Client: Which surface of the target does this binder cover?

Consultant: A long helical stretch of a phasin domain-containing protein from unclassified Gammaproteobacteria, where leucines, alanines and a methionine form a nonpolar strip dotted with glutamates. None of these binders has been made or tested, so both structures and binding effects are predictions.

Client: The target sequence is: MANDITKQWDEISKTAIESMKELGSINTTVIEKLTEQQLAVLNTCMQASQKELDLAASEKNIRDPQSLLAAQAELVAEYNSRLMNIVQSTGGILMNCNNEITDWADKGISVAQKSATKASPITIKKTAKKKTKKK

The starting minibinder, 72 residues long, is: SDSSSSSERIKKYKEKLKKFVSEAKKILDKINKLAEKVAAGGGGGSIAAIFLSRLKFKVTMLIIILETLIAN

Co-folded model of the target and the binder:
Amino acid sequence: MANDITKQWDEISKTAIESMKELGSINTTVIEKLTEQQLAVLNTCMQASQKELDLAASEKNIRDPQSLLAAQAELVAEYNSRLMNIVQSTGGILMNCNNEITDWADKGISVAQKSATKASPITIKKTAKKKTKKK
Amino acid sequence: SDSSSSSERIKKYKEKLKKFVSEAKKILDKINKLAEKVAAGGGGGSIAAIFLSRLKFKVTMLIIILETLIAN
């Protein structure tokens, strides 16, 4: 009796520890992926600056400022497209994180219900009606 | 128990930021040289000169942001 309860609590404790490790892994992965998105933004800004300098360094564009402004407008359109892709990727990371946390939570609820059913007298209510310690 | 692994990831991130600072400073030097060439050609008030002045400001701000991230 006491040994069975002690073994159940030890099993619940191990399961809780594994659940906490899993949640910690999800959090770490999300932070790493969001850091990669931040580096992608910085790389895009660097590439934009280099391309704008290349536009200004072109002899054609120095001699014809309207050509310079037109080329810059095309570059801005490209940058907006690249930044939109990063926003969409960031949204995908956040949505996947939400799904993983939901799955983690559902797993934790299922395990808690399974453990409560084993320890609860509800399943054996017919056989041991006064088994519950609310006595 | 992964504090050394987290410290290594922060170090790698800062090394990448330092590479961006080095590249941005090279771009800034080239902007300054081109602006001098444009001014020497009598274009100091031109659209090209204004473009370069604006680009210099943006790259300078990028360098400040990157150095702030490295320091923190």

How do they meet?

Consultant: On the binder's first helix, Tyr13, Phe20, Ile27 and Lys30 follow the target from Thr35 to Leu53. On its second, Ile47, Phe51 and Leu55 cover a patch around the target's Leu53, Ala56, Leu68 and Leu69. Each step alters the baseline, meaning the best binder so far.

Client: Tell me if K30W+I47M compromises binding.

Consultant: Yes, predicted binding is severely compromised. In the baseline, Lys30 rests on the target's Leu53, and Ile47 on the target's Pro65 and Leu69. The variant cannot be placed reliably, so its contacts are unknown and neither replacement can be singled out.

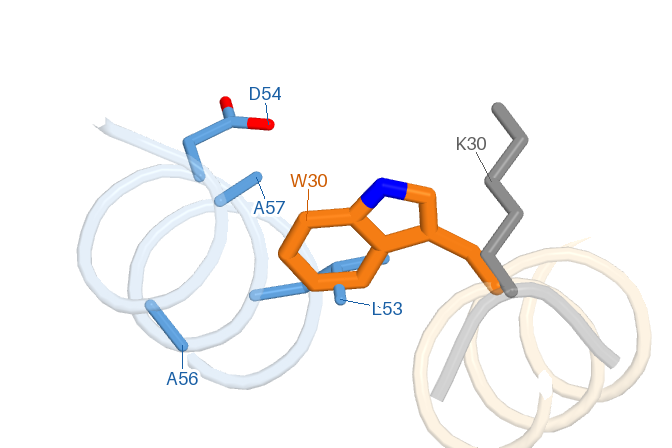
K30W overlaid on the earlier pose near target Leu53, Ala56 and Ala57, with the old side chain gray, the new one orange and target residues blue. Dashes in these pictures mark polar contacts in a single prediction; the discussion ignores those that don't recur across predictions.

Client: Does D2P+A48R tend to improve or spoil binding?

Consultant: It is predicted to improve it greatly, and becomes the baseline. The binder's Ala48 only grazes the target's Leu68, whereas Arg48 is long enough to lie against the target's Ile62 and hydrogen-bond to its Ala56 backbone. The binder's Leu62 also gains contact with target Cys45. Position 2 has no lasting contact either way, so arginine is the likelier contributor, though the pair is not separated.

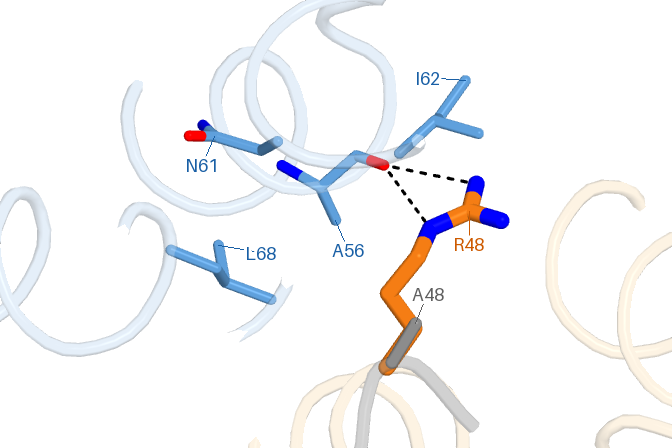
A48R beside target Ala56, Asn61, Ile62 and Leu68.

Client: K16R+E23Q: good idea or bad idea?

Consultant: Neither, really. Predicted binding holds steady, and the baseline stays. Binder position 16 leans on the target's Leu39 as either lysine or arginine. Gln23 meets the target's Met46 more fully than Glu23 does, with no evident benefit.

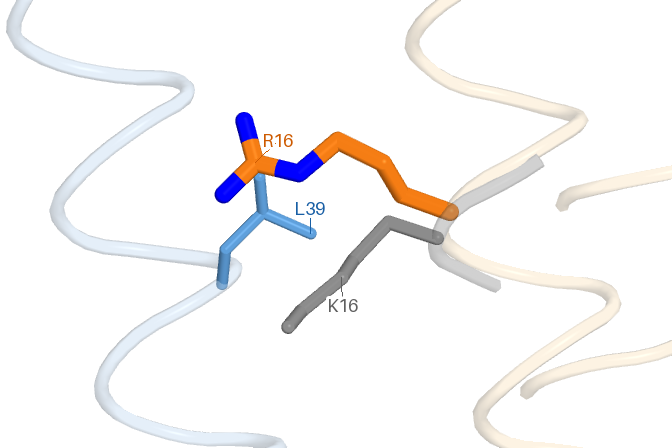
K16R next to target Leu39.

Client: Tell me whether R48S+F51D+L62I weakens binding.

Consultant: Yes, modelled binding is far weaker, with no dependable placement. Three binder residues at the interface change together, including Phe51, which sits among the target's Glu52, Ala56, Leu68 and Gln72. Aspartate there would swap a broad nonpolar ring for a negative charge near a glutamate, a plausible part of the loss.

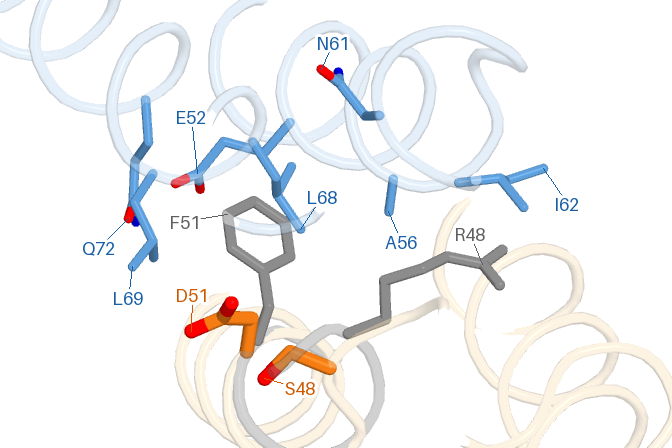
F51D and R48S superimposed on the earlier pose, with target Glu52, Ala56, Ile62 and Leu68.

Client: Would R48W+K58E improve binding or spoil it?

Consultant: It is expected to spoil it. Trp48 covers the target's Ala56, Ile62 and Leu68 but loses the backbone hydrogen bond, and the binder's Leu52 leaves that same alanine. Lys58's salt bridge with target Glu52 gives way to two neighbouring negative charges. I suspect that repulsion, although it is not isolated.

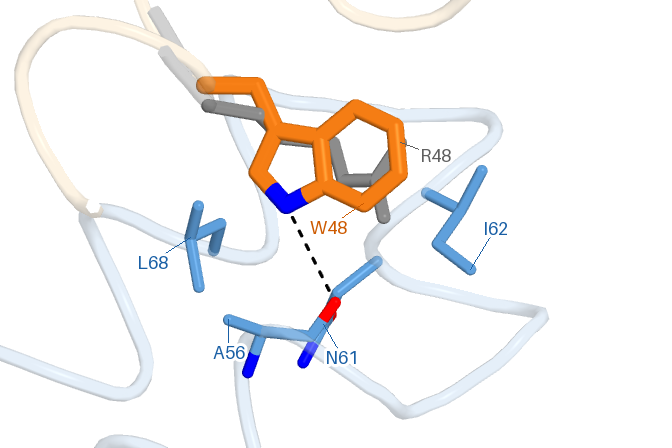
R48W among target Ala56, Asn61, Ile62 and Leu68.

Client: Is Y13F+F20N+L55R a good or bad idea?

Consultant: Bad; predicted binding drops sharply, and no clear pose emerges. Phe13 lacks the hydroxyl of Tyr13, which hydrogen-bonds to target Gln38. The other replacements put polar groups where Phe20 covers the target's Leu42 and Met46 and where Leu55 meets the target's Leu53. Any of these could matter.

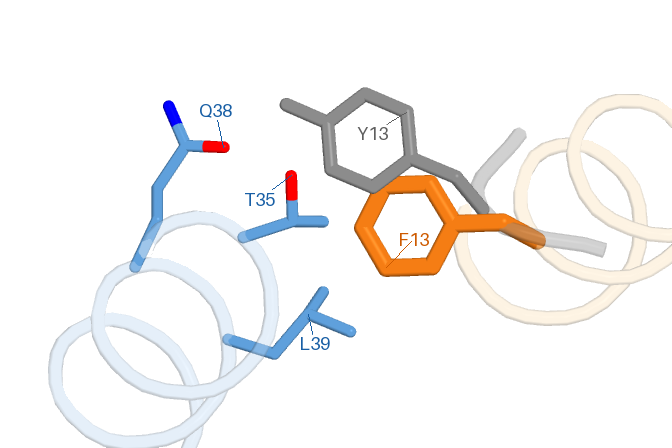
Y13F overlaid on the earlier pose beside target Thr35, Gln38 and Leu39.

Client: Does Y13M+I47R+F51H compromise binding?

Consultant: Yes, heavily, in the prediction. Methionine cannot reproduce the tyrosine's hydrogen bond to target Gln38, arginine brings charge to the target's nonpolar Pro65 and Leu69, and histidine is smaller and more polar than the binder's Phe51. These are inferences, since the variant's position is uncertain.

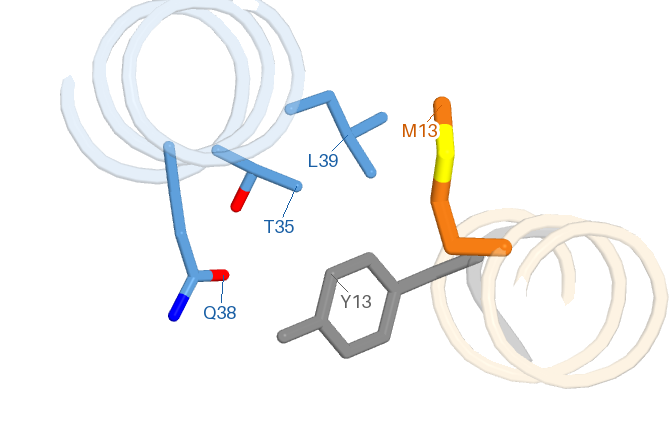
Y13M set on the earlier pose near target Thr35, Gln38 and Leu39.

Client: Let me know whether K30F+V59Y improves or spoils binding.

Consultant: It spoils computed binding badly. The binder's Lys30 lies against target Leu53, and its Val59 just brushes target Ser49. Two bulky rings may be hard to fit here, but there is no trustworthy pose to confirm that.

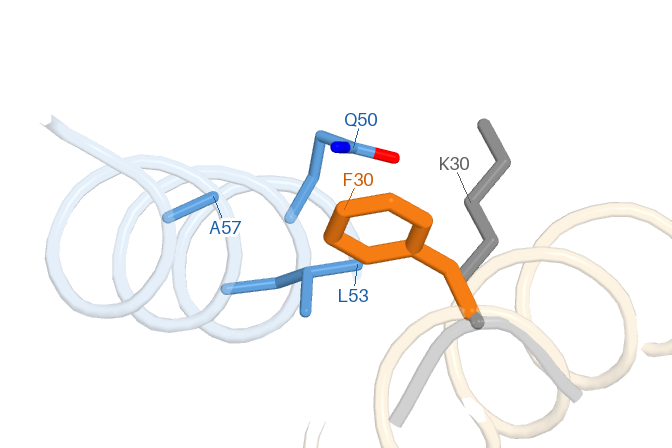
K30F superimposed on the earlier pose by target Gln50, Leu53 and Ala57.

Client: K16Q+L55I+V59M: good or bad for binding?

Consultant: Bad; expected affinity falls steeply. The binder's Leu55 nestles among the target's Ser49, Glu52 and Leu53, and isoleucine, branching nearer the backbone, might fit less well. But the replacements beside target Leu39 and Ser49 could also contribute, and the new contacts are unresolved.

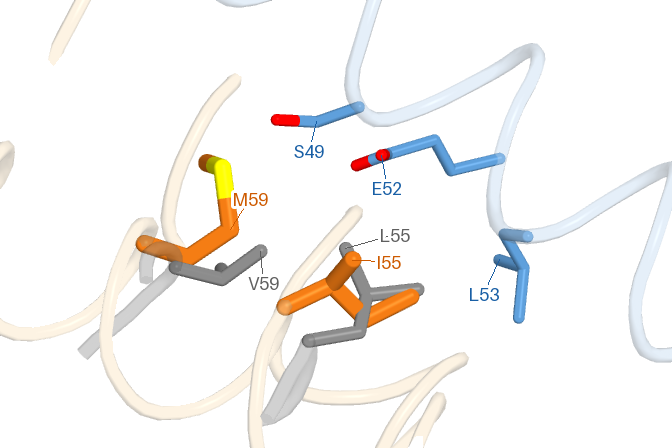
L55I and V59M with target Ser49, Glu52 and Leu53.

Client: Tell me if Y13L+K30Y harms binding.

Consultant: Yes, the predicted harm is large, and the binder finds no settled position. Leucine removes the ring and hydroxyl that face the target's Thr35, Gln38 and Leu39, while tyrosine replaces a flexible lysine beside target Leu53. Aromatics at binder position 30 keep accompanying losses, though always alongside another replacement.

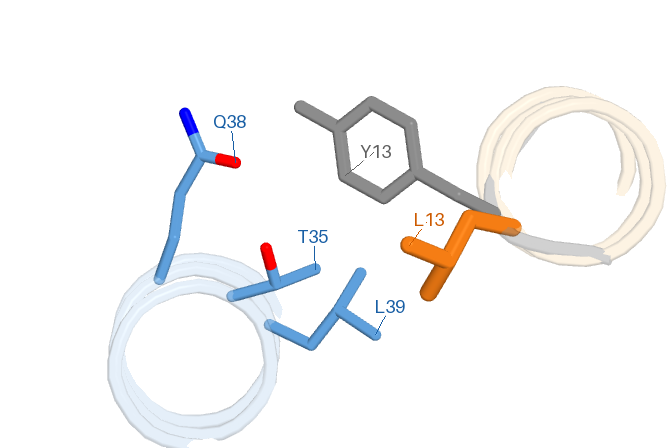
Y13L overlaid on the earlier pose with target Thr35, Gln38 and Leu39.

Client: Is F20N+R48V+F51I likely to improve binding or spoil it?

Consultant: To spoil it considerably, by the prediction. Asn20 hydrogen-bonds to target Asn43 but gives up the target's Leu42 and Met46. Val48 only skims the arginine's site, Ile51 retains just target Leu68, and the binder's Leu62 loses target Cys45. The new hydrogen bond apparently cannot repay so much lost packing.

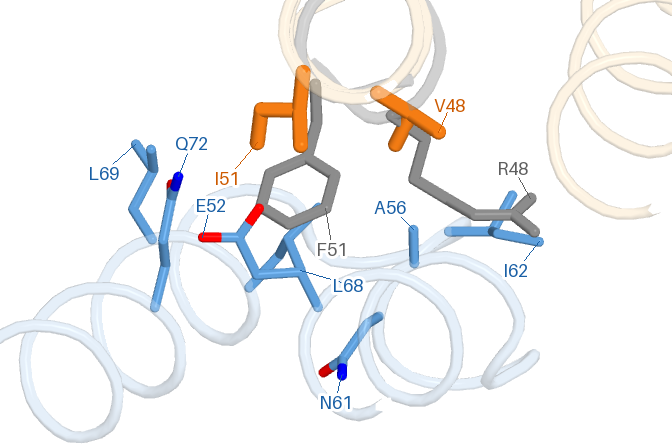
F51I and R48V near target Glu52, Ala56, Ile62 and Leu68.

Client: Good idea or bad: I47P+K58H+I64T?

Consultant: Bad; modelled binding is much poorer, with no reliable arrangement. Proline may disturb the second helix where Ile47 meets the target's Pro65 and Leu69, and mostly neutral histidine is a poor stand-in for lysine opposite target Glu52. The binder's Ile64 has no stable target contact to lose.

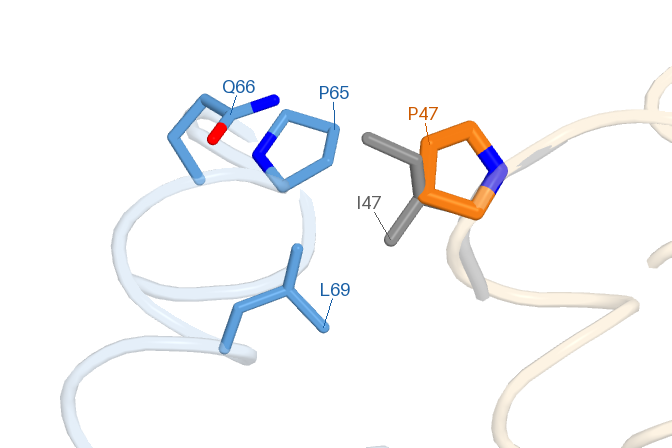
I47P set on the earlier pose beside target Pro65, Gln66 and Leu69.

Client: Tell me if K16R+F20L+I31T compromises binding.

Consultant: It doesn't; it strengthens predicted binding and becomes the baseline. Arg16 keeps the contact with target Leu39 and adds a salt bridge to target Glu36. Leu20 lets go of the target's Leu42 and Asn43 but keeps its Met46, which the binder's Ile27 now also reaches. Position 31 still only grazes target Leu53. The bridge may help, yet K16R+E23Q shows neither bridge nor gain, so arginine alone cannot take the credit.

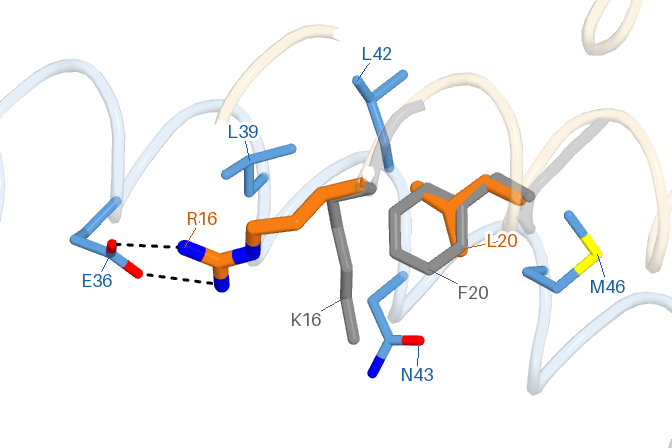
F20L and K16R alongside target Glu36, Leu39, Leu42, Asn43 and Met46.

Client: Does K11A+K26D+K56H tend to help or spoil binding?

Consultant: It seems to do neither in the prediction, so the baseline stands. None of these positions holds on to the target before or after, which probably explains why their charges can change.

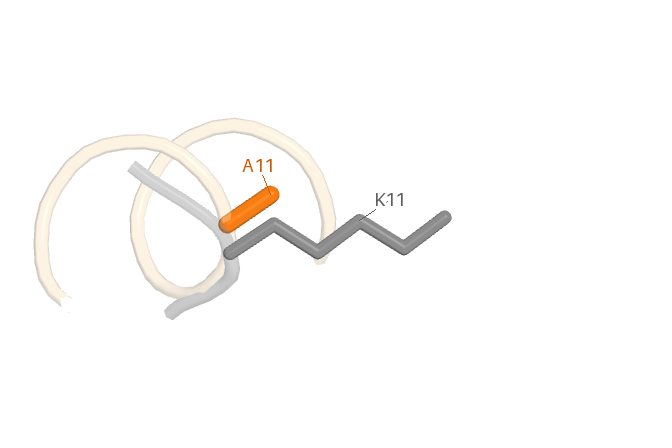
K11A, with no target residue near enough to be drawn.

Client: I47V+T60V: good idea or bad idea?

Consultant: Neither; computed affinity is about level, and the pair is not kept. Val47 covers the target's Pro65 and Leu69 as isoleucine does, suggesting that a smaller branched side chain suffices. Binder position 60 makes no regular contact in either form.

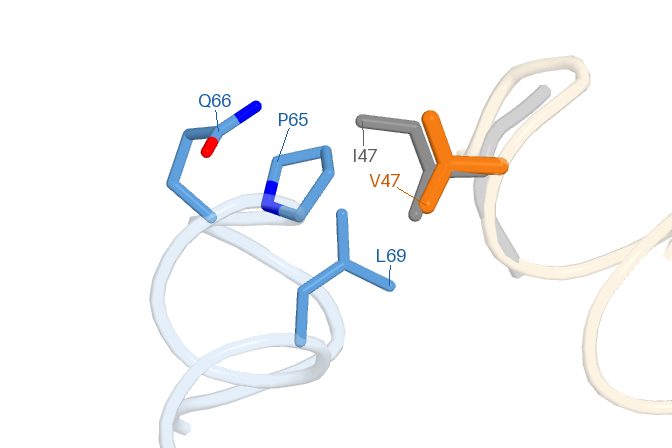
I47V against target Pro65, Gln66 and Leu69.

Client: Tell me whether T31V+R48P compromises binding.

Consultant: No, predicted binding is intact, though the baseline is unchanged. Pro48 loses the hydrogen bond to target Ala56 but touches the target's Ile62 and Leu68. Val31, like threonine, hardly reaches target Leu53, and the binder's Ile27 slips off target Ser49. The hydrogen bond thus looks dispensable; contact with target Ile62 may matter more.

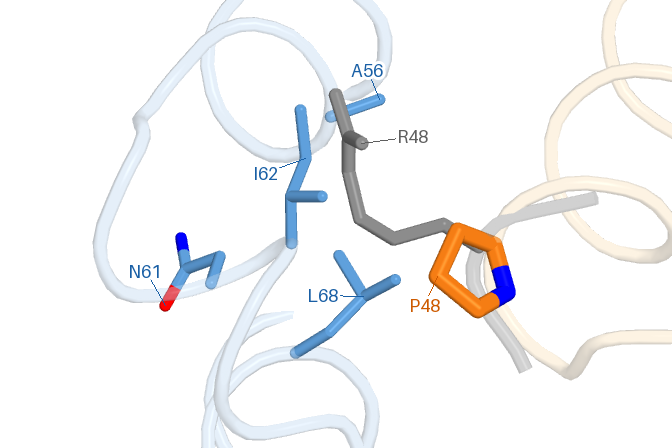
R48P beside target Ala56, Asn61, Ile62 and Leu68.

Client: Would L20V+F51Q+K58Q improve or spoil binding?

Consultant: It is predicted to spoil it severely. Val20 still meets target Met46. Gln51 hydrogen-bonds to target Gln72 but abandons the target's Glu52 and Ala56, and Gln58 forfeits the salt bridge to that glutamate. The binder's Tyr13 also loses packing against target Gln38. Again, a new polar contact seems not to offset the losses.

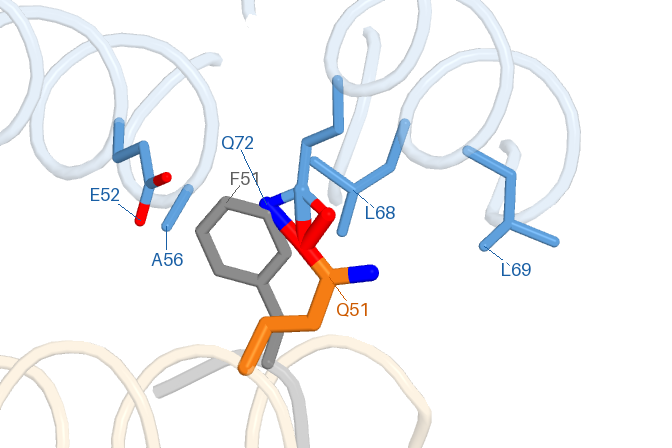
F51Q among target Glu52, Ala56, Leu68 and Gln72.

Client: Is I27P+F51H good or bad for binding?

Consultant: Bad; expected binding plunges, leaving no credible pose. The binder's Ile27 spans the target's Met46, Ser49 and Gln50, and proline there would probably distort the first helix. Histidine may separately weaken the nonpolar contact with the target's Ala56 and Leu68.

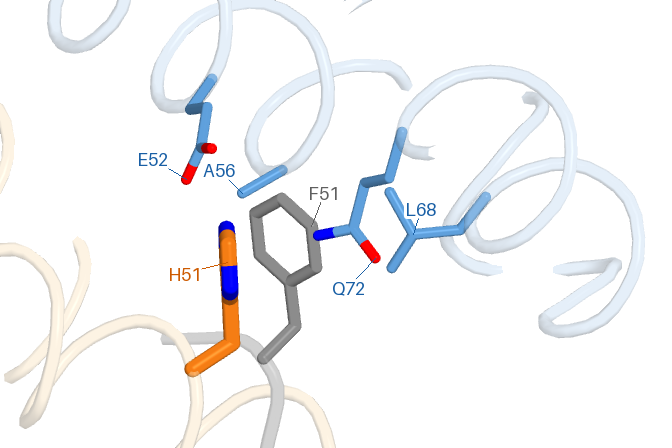
F51H superimposed on the earlier pose with target Glu52, Ala56, Leu68 and Gln72.

Client: Tell me if F51R+L55H undermines binding.

Consultant: Yes, modelled binding is far worse. The binder's Phe51 and Leu55 lie one helical turn apart, together covering the target's Glu52, Leu53 and Ala56. Burying charged or polar groups there is probably costly, even near a glutamate, though the variant's contacts cannot be established.

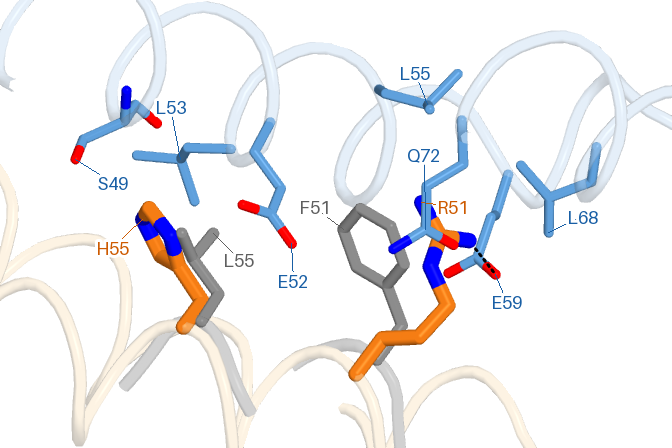
F51R and L55H overlaid on the earlier pose near target Ser49, Glu52, Leu53, Leu68 and Gln72.

Client: Which design is best overall?

Consultant: The one carrying D2P+K16R+F20L+I31T+A48R, predicted to bind far better than the start, with a confidently modelled interface. Its sequence is: SPSSSSSERIKKYKERLKKLVSEAKKILDKTNKLAEKVAAGGGGGSIRAIFLSRLKFKVTMLIIILETLIAN

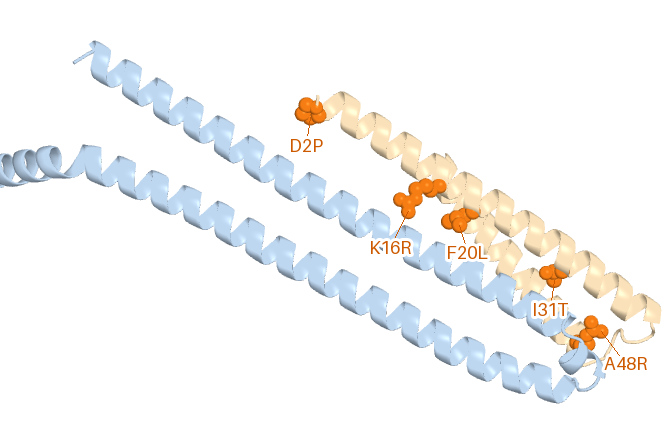
The whole final complex, with the target pale blue, the binder pale orange and side chains that differ from the start as orange spheres.

Client: What does this target want from a binder?

Consultant: The predictions favor continuous nonpolar cover with matching charges alongside. On the first helix, that means Tyr13 at the target's Gln38 and Leu39, and Leu20 and Ile27 around the target's Met46. On the second, it means isoleucine or valine at 47, arginine or proline at 48 reaching target Ile62, and hydrophobic Phe51 and Leu55. The binder's Arg9, Arg16 and Lys58 pair with the target's Glu32, Glu36 and Glu52 respectively.

They disfavor polar replacements at binder positions 20, 51 and 55, losing the positive charge at 58 or the tyrosine at 13, aromatics at 30, and proline at 27. Every step combines replacements, so these preferences remain inferences, but each variant that gives up the binder's Phe51 is predicted to bind far worse.